The target is a bacterial acyl-CoA thioesterase, with this sequence: MEFTTIIKVRGFHEDRFGHVNNARYLEFLEEGRWDYLDARGPQGGFPALGVFPVVAHLAISYRRPTSAGDTVHVSTRVAEVSSRKIVMHQTIHQEEAKKLCCEADVTLVLVDAATGRPAVLNADIVSAWPDLAQAGSGPSGHPPSTLLEGEAHGQ

The starting design is a minibinder of 69 residues: SREEIEELLRELFQLLFKAMTTGDEEAKEKFKKLMEELLSMSGEFNDEDRAYAAALISHARHYERRRRR

The two are predicted to dock like this:
Amino acid sequence: MEFTTIIKVRGFHEDRFGHVNNARYLEFLEEGRWDYLDARGPQGGFPALGVFPVVAHLAISYRRPTSAGDTVHVSTRVAEVSSRKIVMHQTIHQEEAKKLCCEADVTLVLVDAATGRPAVLNADIVSAWPDLAQAGSGPSGHPPSTLLEGEAHGQ
Amino acid sequence: SREEIEELLRELFQLLFKAMTTGDEEAKEKFKKLMEELLSMSGEFNDEDRAYAAALISHARHYERRRRR
């Protein structure tokens, strides 16, 4: 399910040479993720589940610059779901030219607030956040052997 | 130290939950002070610490945006 956030690029987004720097793209992507989560994330919010979403990994490709006065569309969808990880795919397009400016895969984990460790994406979480089931429900209903399972000692 | 960073992170997440769910201004103020303390130790962060610190900042920013709406 793709969700779109519209952002007007403002002068304070630019560096002194009139270009939006790479750090600003990360901020646009973050805003898009939060807008998605507000609209389609867990019912009752993450506090009701006792977890916090944390970005564990981000892979980003920069395609084209943007400038103040541009309007960009940040699209966000859940692309893959495993036992403990949610991969969100995001793009940023210029509205006027409809050209791809940025593309990213963002890996989220849900950290249990009480333990400080990533939680398994169990049935309660998926029930509260249905997009997880639609995007990448695999046959694995168990915590698989993942990097986080055997070595998640709060490192 | 490693133990200090882990303790600060746990306390900061609890303060953030309290501020988000109750609007407690004392929790918000304490969050700011402990966040400054955590960031003063950033030279000791591993990758996980950086991710958690970034998540704390992101959540706090999002909460402030929603309150002003």

The site centers on a hydrophobic patch formed by the target's strand residues F52, P53, V54 and V111. Nearby helices supply P47 and a more polar group, E30, W34 and D38, while a loop from A113 to G116 borders the patch. The binder's first helix lays F13, L16, F17 and M20 over target F52 and P47. Its third helix brings Y52, A55 and H59 to the strands, and S58, R61 and H62 to the polar group.

All structures and outcomes here are computed, not measured, and are judged at the modelled interface. Each variant is compared with the reference, the best design so far, which at first is the starting design.

The first variant changes R to E at position 10, in the first helix, where the arginine only grazes target A114. The replacement is predicted to reduce affinity sharply, and the binder has no reliable placement. So faint a contact does not explain the loss, although reversing the charge may disturb longer-range electrostatics.

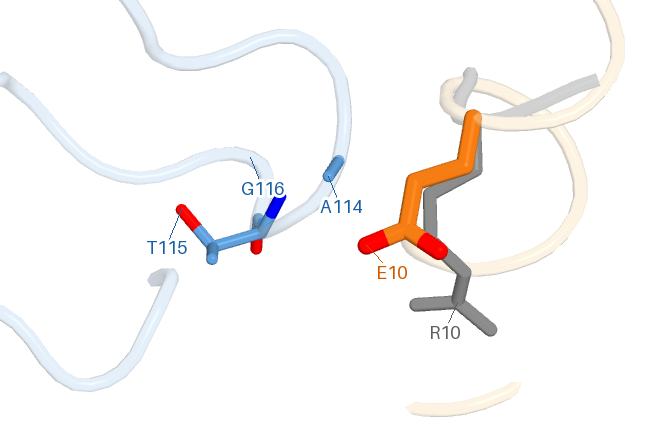
R to E at position 10, laid onto the earlier pose near target A114, T115 and G116, with the old side chain gray, the new one orange and target residues blue. In every panel, a dashed line is a polar contact in that particular model; a bond that most other predictions lack is treated as absent in the text.

In the third helix, S to F at position 58 replaces a serine that hydrogen bonds to target E30 and W34. In the prediction, this seems to hurt binding badly. No dependable bound structure emerges. Phenylalanine cannot make the hydroxyl's bonds, and its ring may also be too large for the space.

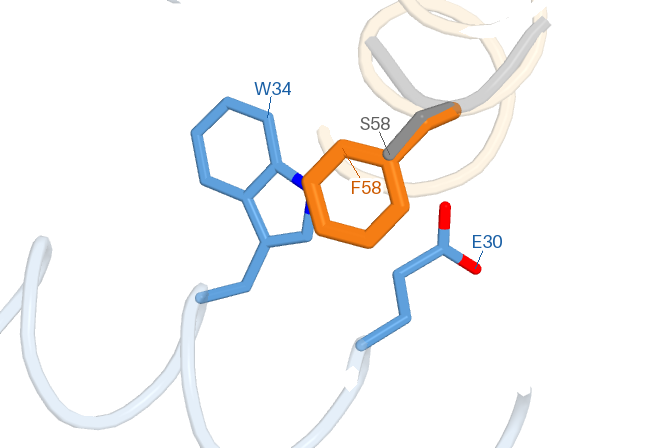
S to F at position 58, laid onto the earlier pose beside target E30 and W34.

The replacement F to H at position 13 alters a ring that rests against target F52. This variant is predicted to underperform the reference, and its position on the target is uncertain. Histidine is smaller and more polar than phenylalanine, which probably makes it a poorer partner for a hydrophobic ring.

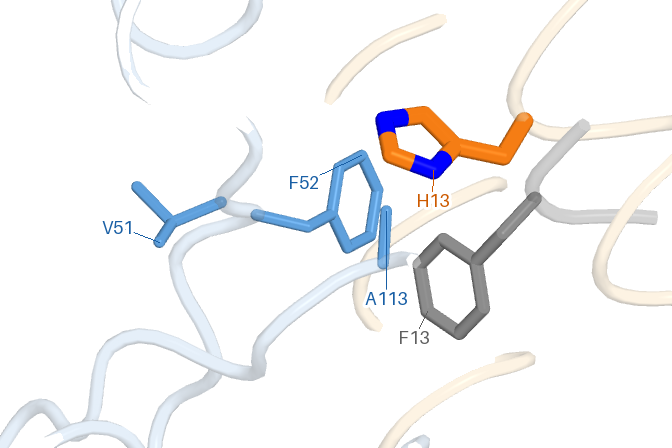
F to H at position 13, with target V51, F52 and A113.

Next comes E to D at position 48, a third-helix residue with no steady contact to the target. The binder's predicted hold is essentially unchanged, and the reference stays. Aspartate finds no lasting partner either, so shortening the side chain while keeping its charge apparently matters little.

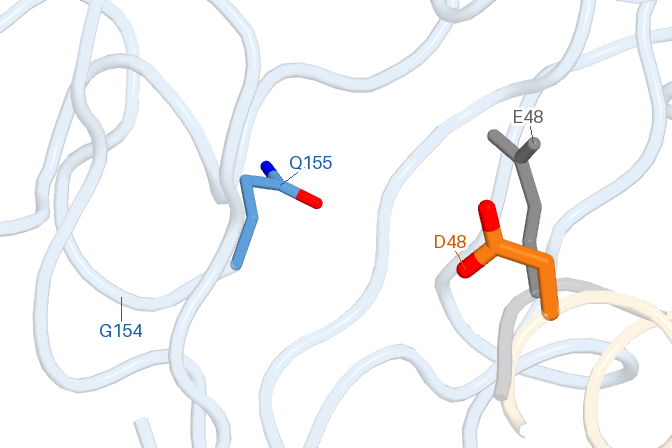
E to D at position 48, with target G154 and Q155.

Changing F to Y at position 13 adds a hydroxyl to the ring that meets target F52. The computed association is on par with the reference, and the replacement is not kept. Tyrosine still lies against F52, presumably because the six-membered ring is preserved. Binder T21 gains contact with target P47, and binder A55 and L56 with target F52, without a net benefit.

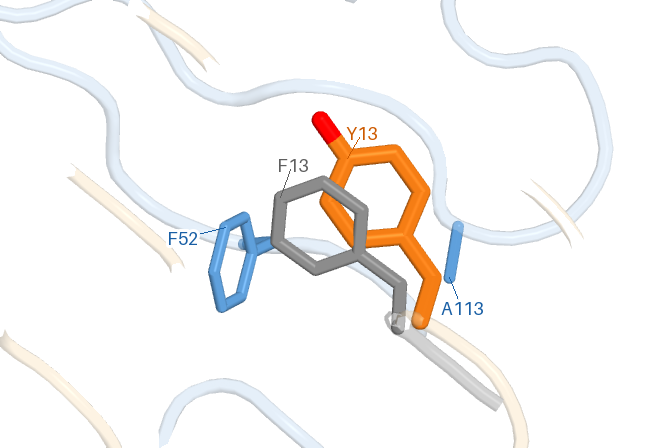
F to Y at position 13, with target F52 and A113.

One helical turn along, F to M at position 17 exchanges a ring touching target P47 and F52 for a flexible chain. In the model, the target is engaged about as well as by the reference, which is retained. Methionine keeps P47 and trades F52 for target G50, suggesting that one modest nonpolar contact can stand in for another here.

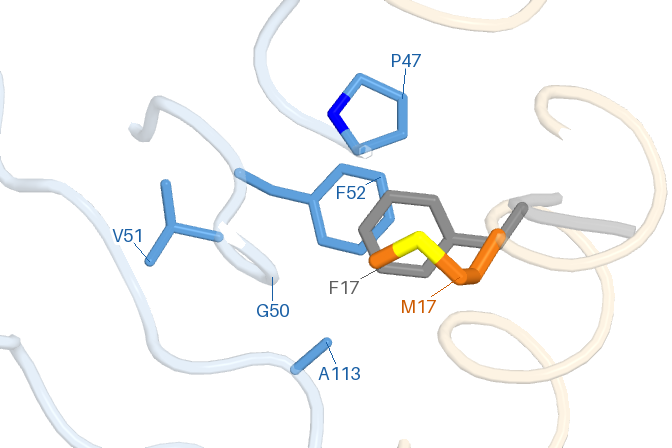
F to M at position 17, with target P47, G50, V51, F52 and A113.

The next variant changes H to N at position 59, where the histidine sits among target W34, F52 and P53. It is predicted to enhance affinity greatly. Asparagine keeps these contacts and adds a hydrogen bond to the backbone of P53. Its compact amide probably satisfies a polar group on the strand that the histidine ring is poorly placed to reach. This variant becomes the reference, and N59 is carried forward.

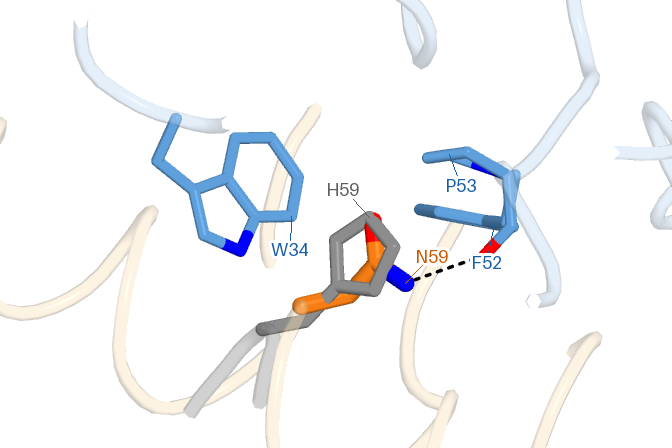
H to N at position 59, with target W34, F52 and P53.

The replacement A to I at position 51 enlarges a third-helix residue that only brushes target V54 and V55. This seems to hurt predicted binding, even though isoleucine now presses against target A56. A new contact need not be a gain: the branched side chain may crowd the approach of the helix to the strand.

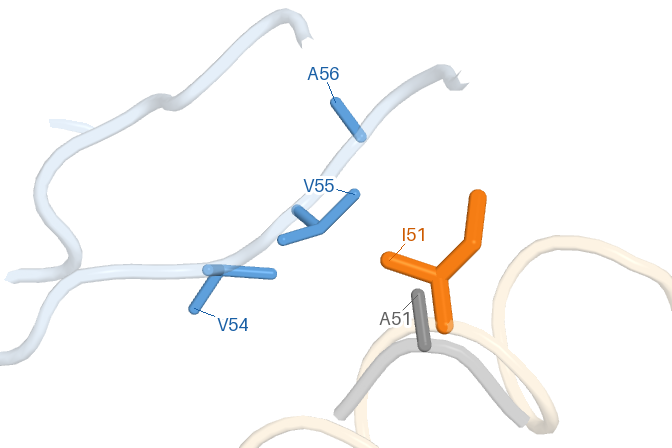
A to I at position 51, with target V54, V55 and A56.

Changing L to K at position 16 puts a charged side chain where leucine meets target F52. The variant underperforms the reference by a wide computed margin, with no convincing bound arrangement. The likely cost is losing a fitted hydrophobic contact while bringing a charge toward a nonpolar surface.

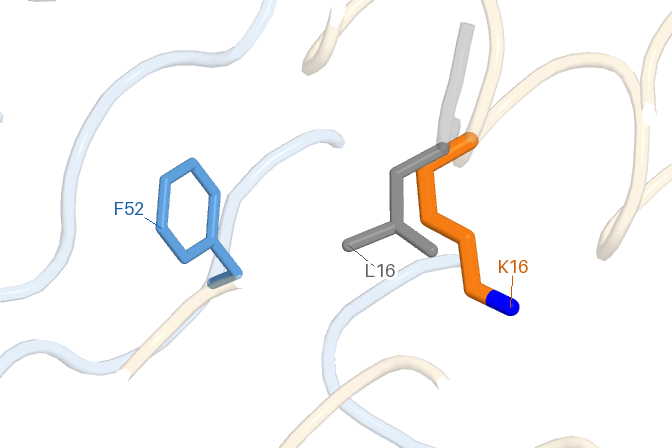
L to K at position 16, with target F52.

With F to L at position 13, an aliphatic side chain takes over from the ring against target F52. The modelled hold on the target loosens. Leucine touches target F52 and A113, and binder A55 also reaches F52, but binder L16 loses F52 and binder Y52 loses target V54. Together with the histidine and tyrosine results, this suggests that a large, mostly nonpolar ring here supports the surrounding packing.

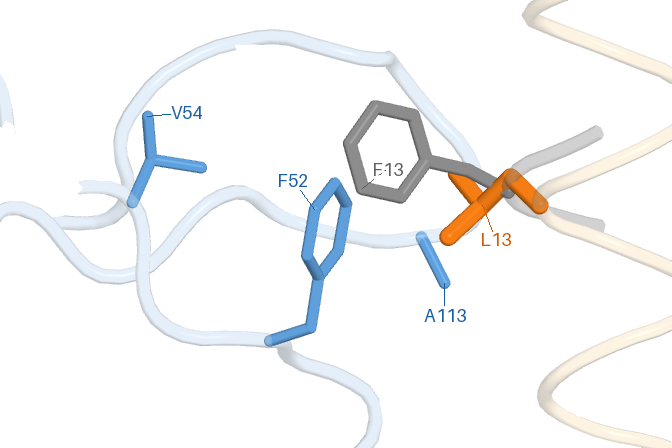
F to L at position 13, with target F52, V54 and A113.

The replacement Y to P at position 63 removes a tyrosine that, in the current reference, leans on target P47 and hydrogen bonds to the backbone of target F46. Predicted association is strongly disfavored, and the complex cannot be modelled with confidence. Proline lacks both the aromatic ring and the hydroxyl and, having no backbone NH, probably distorts the third helix too.

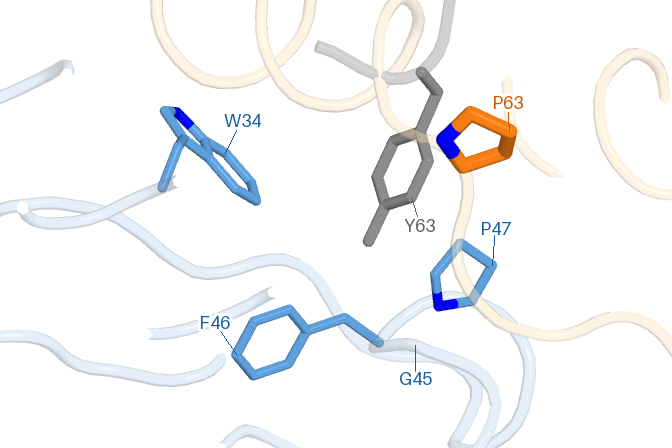
Y to P at position 63, laid onto the earlier pose near target W34, G45, F46 and P47.

Another variant changes L to F at position 16, offering target F52 an aromatic neighbor in place of leucine. The target is predicted to be engaged less well than by the reference. The new ring makes no steady contact, and binder F17 loses target F52, although binder A55 gains it. Since lysine also fares poorly, the position appears to need leucine's shape as well as its hydrophobicity.

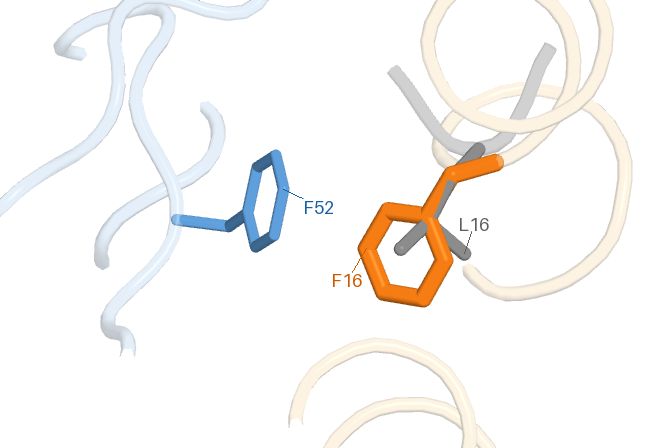
L to F at position 16, with target F52.

Next, A to L at position 51 lengthens the side chain lying just within reach of target V54 and V55. This is predicted to reduce affinity severely. Leucine only skims these residues and target A56. Because leucine is comfortable in helices, the likelier problem is added bulk that finds no pocket.

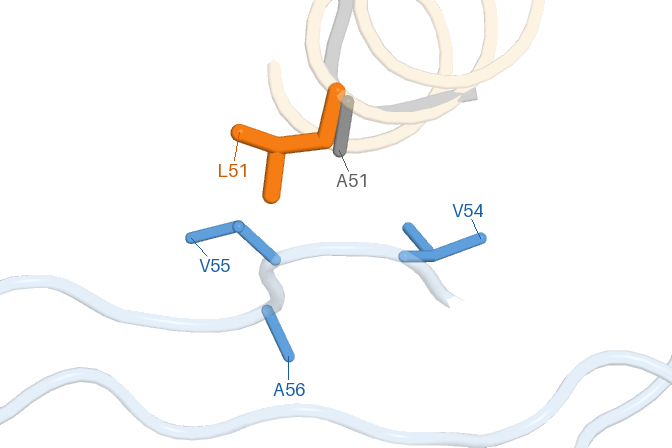
A to L at position 51, with target V54, V55 and A56.

The replacement S to A at position 58 removes just the hydroxyl that bonds to target E30 and W34. It seems to do great harm to modelled binding, leaving the binder without a trustworthy pose. Crowding cannot explain a loss with alanine, so the missing hydrogen bonds are the simplest cause shared with the phenylalanine variant.

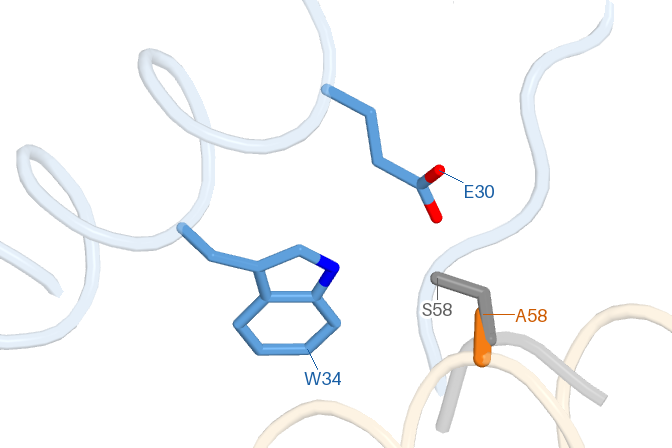
S to A at position 58, with target E30 and W34.

Changing T to W at position 21 places a large ring where the reference's threonine touches target P47. The variant is computed to underperform the reference. Tryptophan still meets P47, while binder F13 gains target G116 and binder A55 gains target F52. These contacts do not account for the decline.

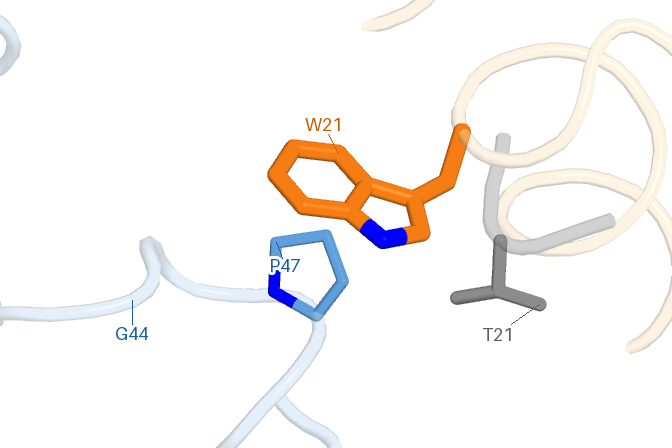
T to W at position 21, with the old binder laid onto the new pose near target G44 and P47.

The replacement A to G at position 51 takes away the methyl group that lightly touches target V54 and V55. The predicted hold loosens markedly. Glycine keeps only a faint contact with V54, and binder F17 loses target F52. Alanine thus fares better than both larger and smaller residues, plausibly because it stabilizes the helix while taking up little room.

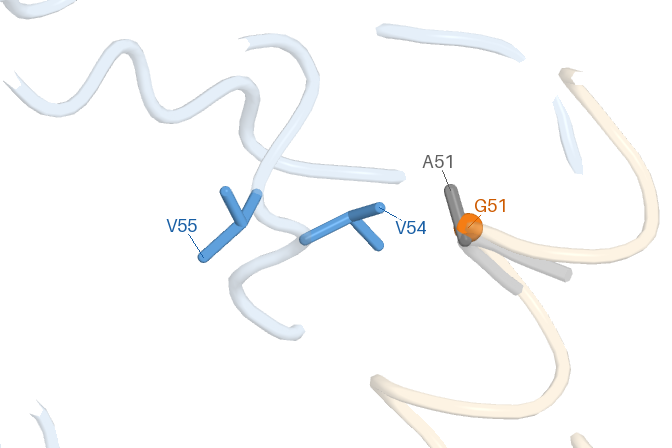
A to G at position 51, with target V54 and V55.

With F to H at position 17, a polar ring replaces one that now contacts target G50, F52 and A113. The computed association is strongly favored over the reference. Histidine nestles against target P47, F52 and A113 and hydrogen bonds to the backbone of P47. That bond, which neither the phenylalanine nor the methionine side chain can donate, is the likely advantage. This variant becomes the reference, carrying both H17 and N59.

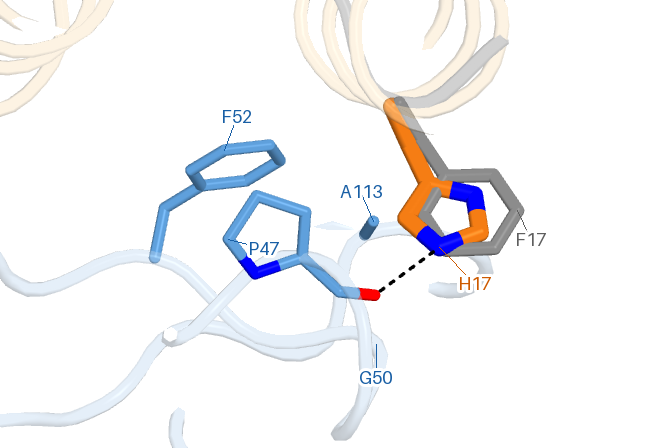
F to H at position 17, with target P47, G50, F52 and A113.

On this background, R to E at position 10 reverses the charge of an arginine that skirts target A113, A114 and T115. The target is predicted to be engaged far worse than by the reference, and again no reliable pose results. The repeat suggests a real preference at this position, though the slight contacts leave its cause unclear.

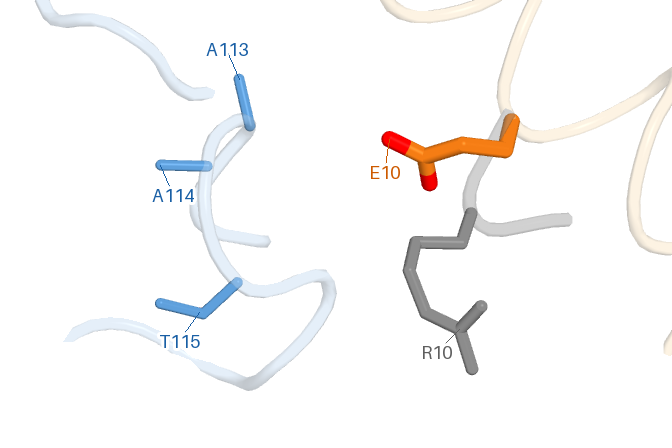
R to E at position 10, with target A113, A114 and T115.

The replacement D to N at position 49 neutralizes a third-helix residue that has no regular partner on the target. It is predicted to leave affinity about the same and is not carried forward. Asparagine likewise makes no steady contact, so this charge probably contributes little to the interface.

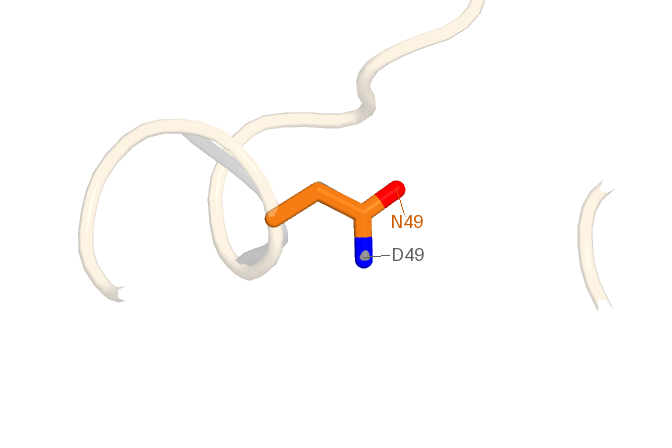
D to N at position 49, with no target residue close enough to be drawn.

The best design overall carries H to N at position 59 and F to H at position 17. It has a confidently modelled interface and is predicted to bind far better than the starting design.

Its sequence is: SREEIEELLRELFQLLHKAMTTGDEEAKEKFKKLMEELLSMSGEFNDEDRAYAAALISNARHYERRRRR

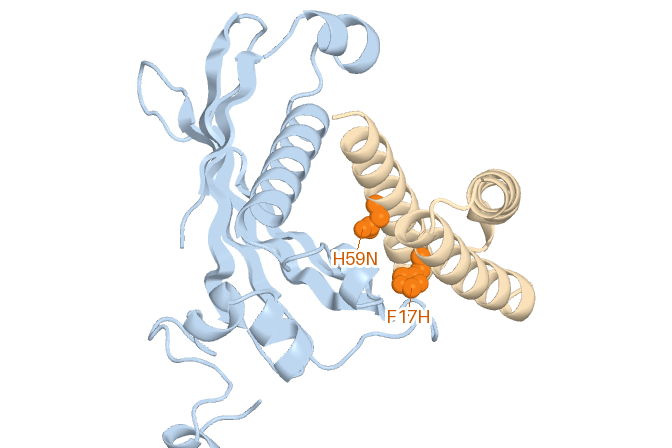
The whole final complex, with the target pale blue, the binder pale orange and the changed side chains, H17 and N59, as orange spheres.

For this target, the predictions favor a fitted hydrophobic center bordered by well-placed hydrogen bonds. Around target F52, they prefer phenylalanine or tyrosine at binder position 13 and leucine at 16. Binder Y52 and A55 cover target V54, and binder M20 and T21 cover target P47, although of these only position 21 is tested, with threonine preferred to tryptophan.

The large predicted gains come from side chains that pack while bonding to the target's backbone: histidine at 17 with target P47, and asparagine at 59 with target P53. The models also favor keeping serine at 58 for target E30 and W34, and tyrosine at 63 for target F46 and P47. Binder Q14 and H62 form further hydrogen bonds, to the backbone of target A114 and to target D38 respectively, but their importance is untested.

Lightly touching positions can still matter, since the predictions favor alanine at 51 and arginine over glutamate at 10, whereas conservative replacements at 48 and 49 make little difference. They argue against histidine or leucine at 13, lysine or phenylalanine at 16, added bulk or glycine at 51, loss of the hydroxyl at 58, and proline at 63.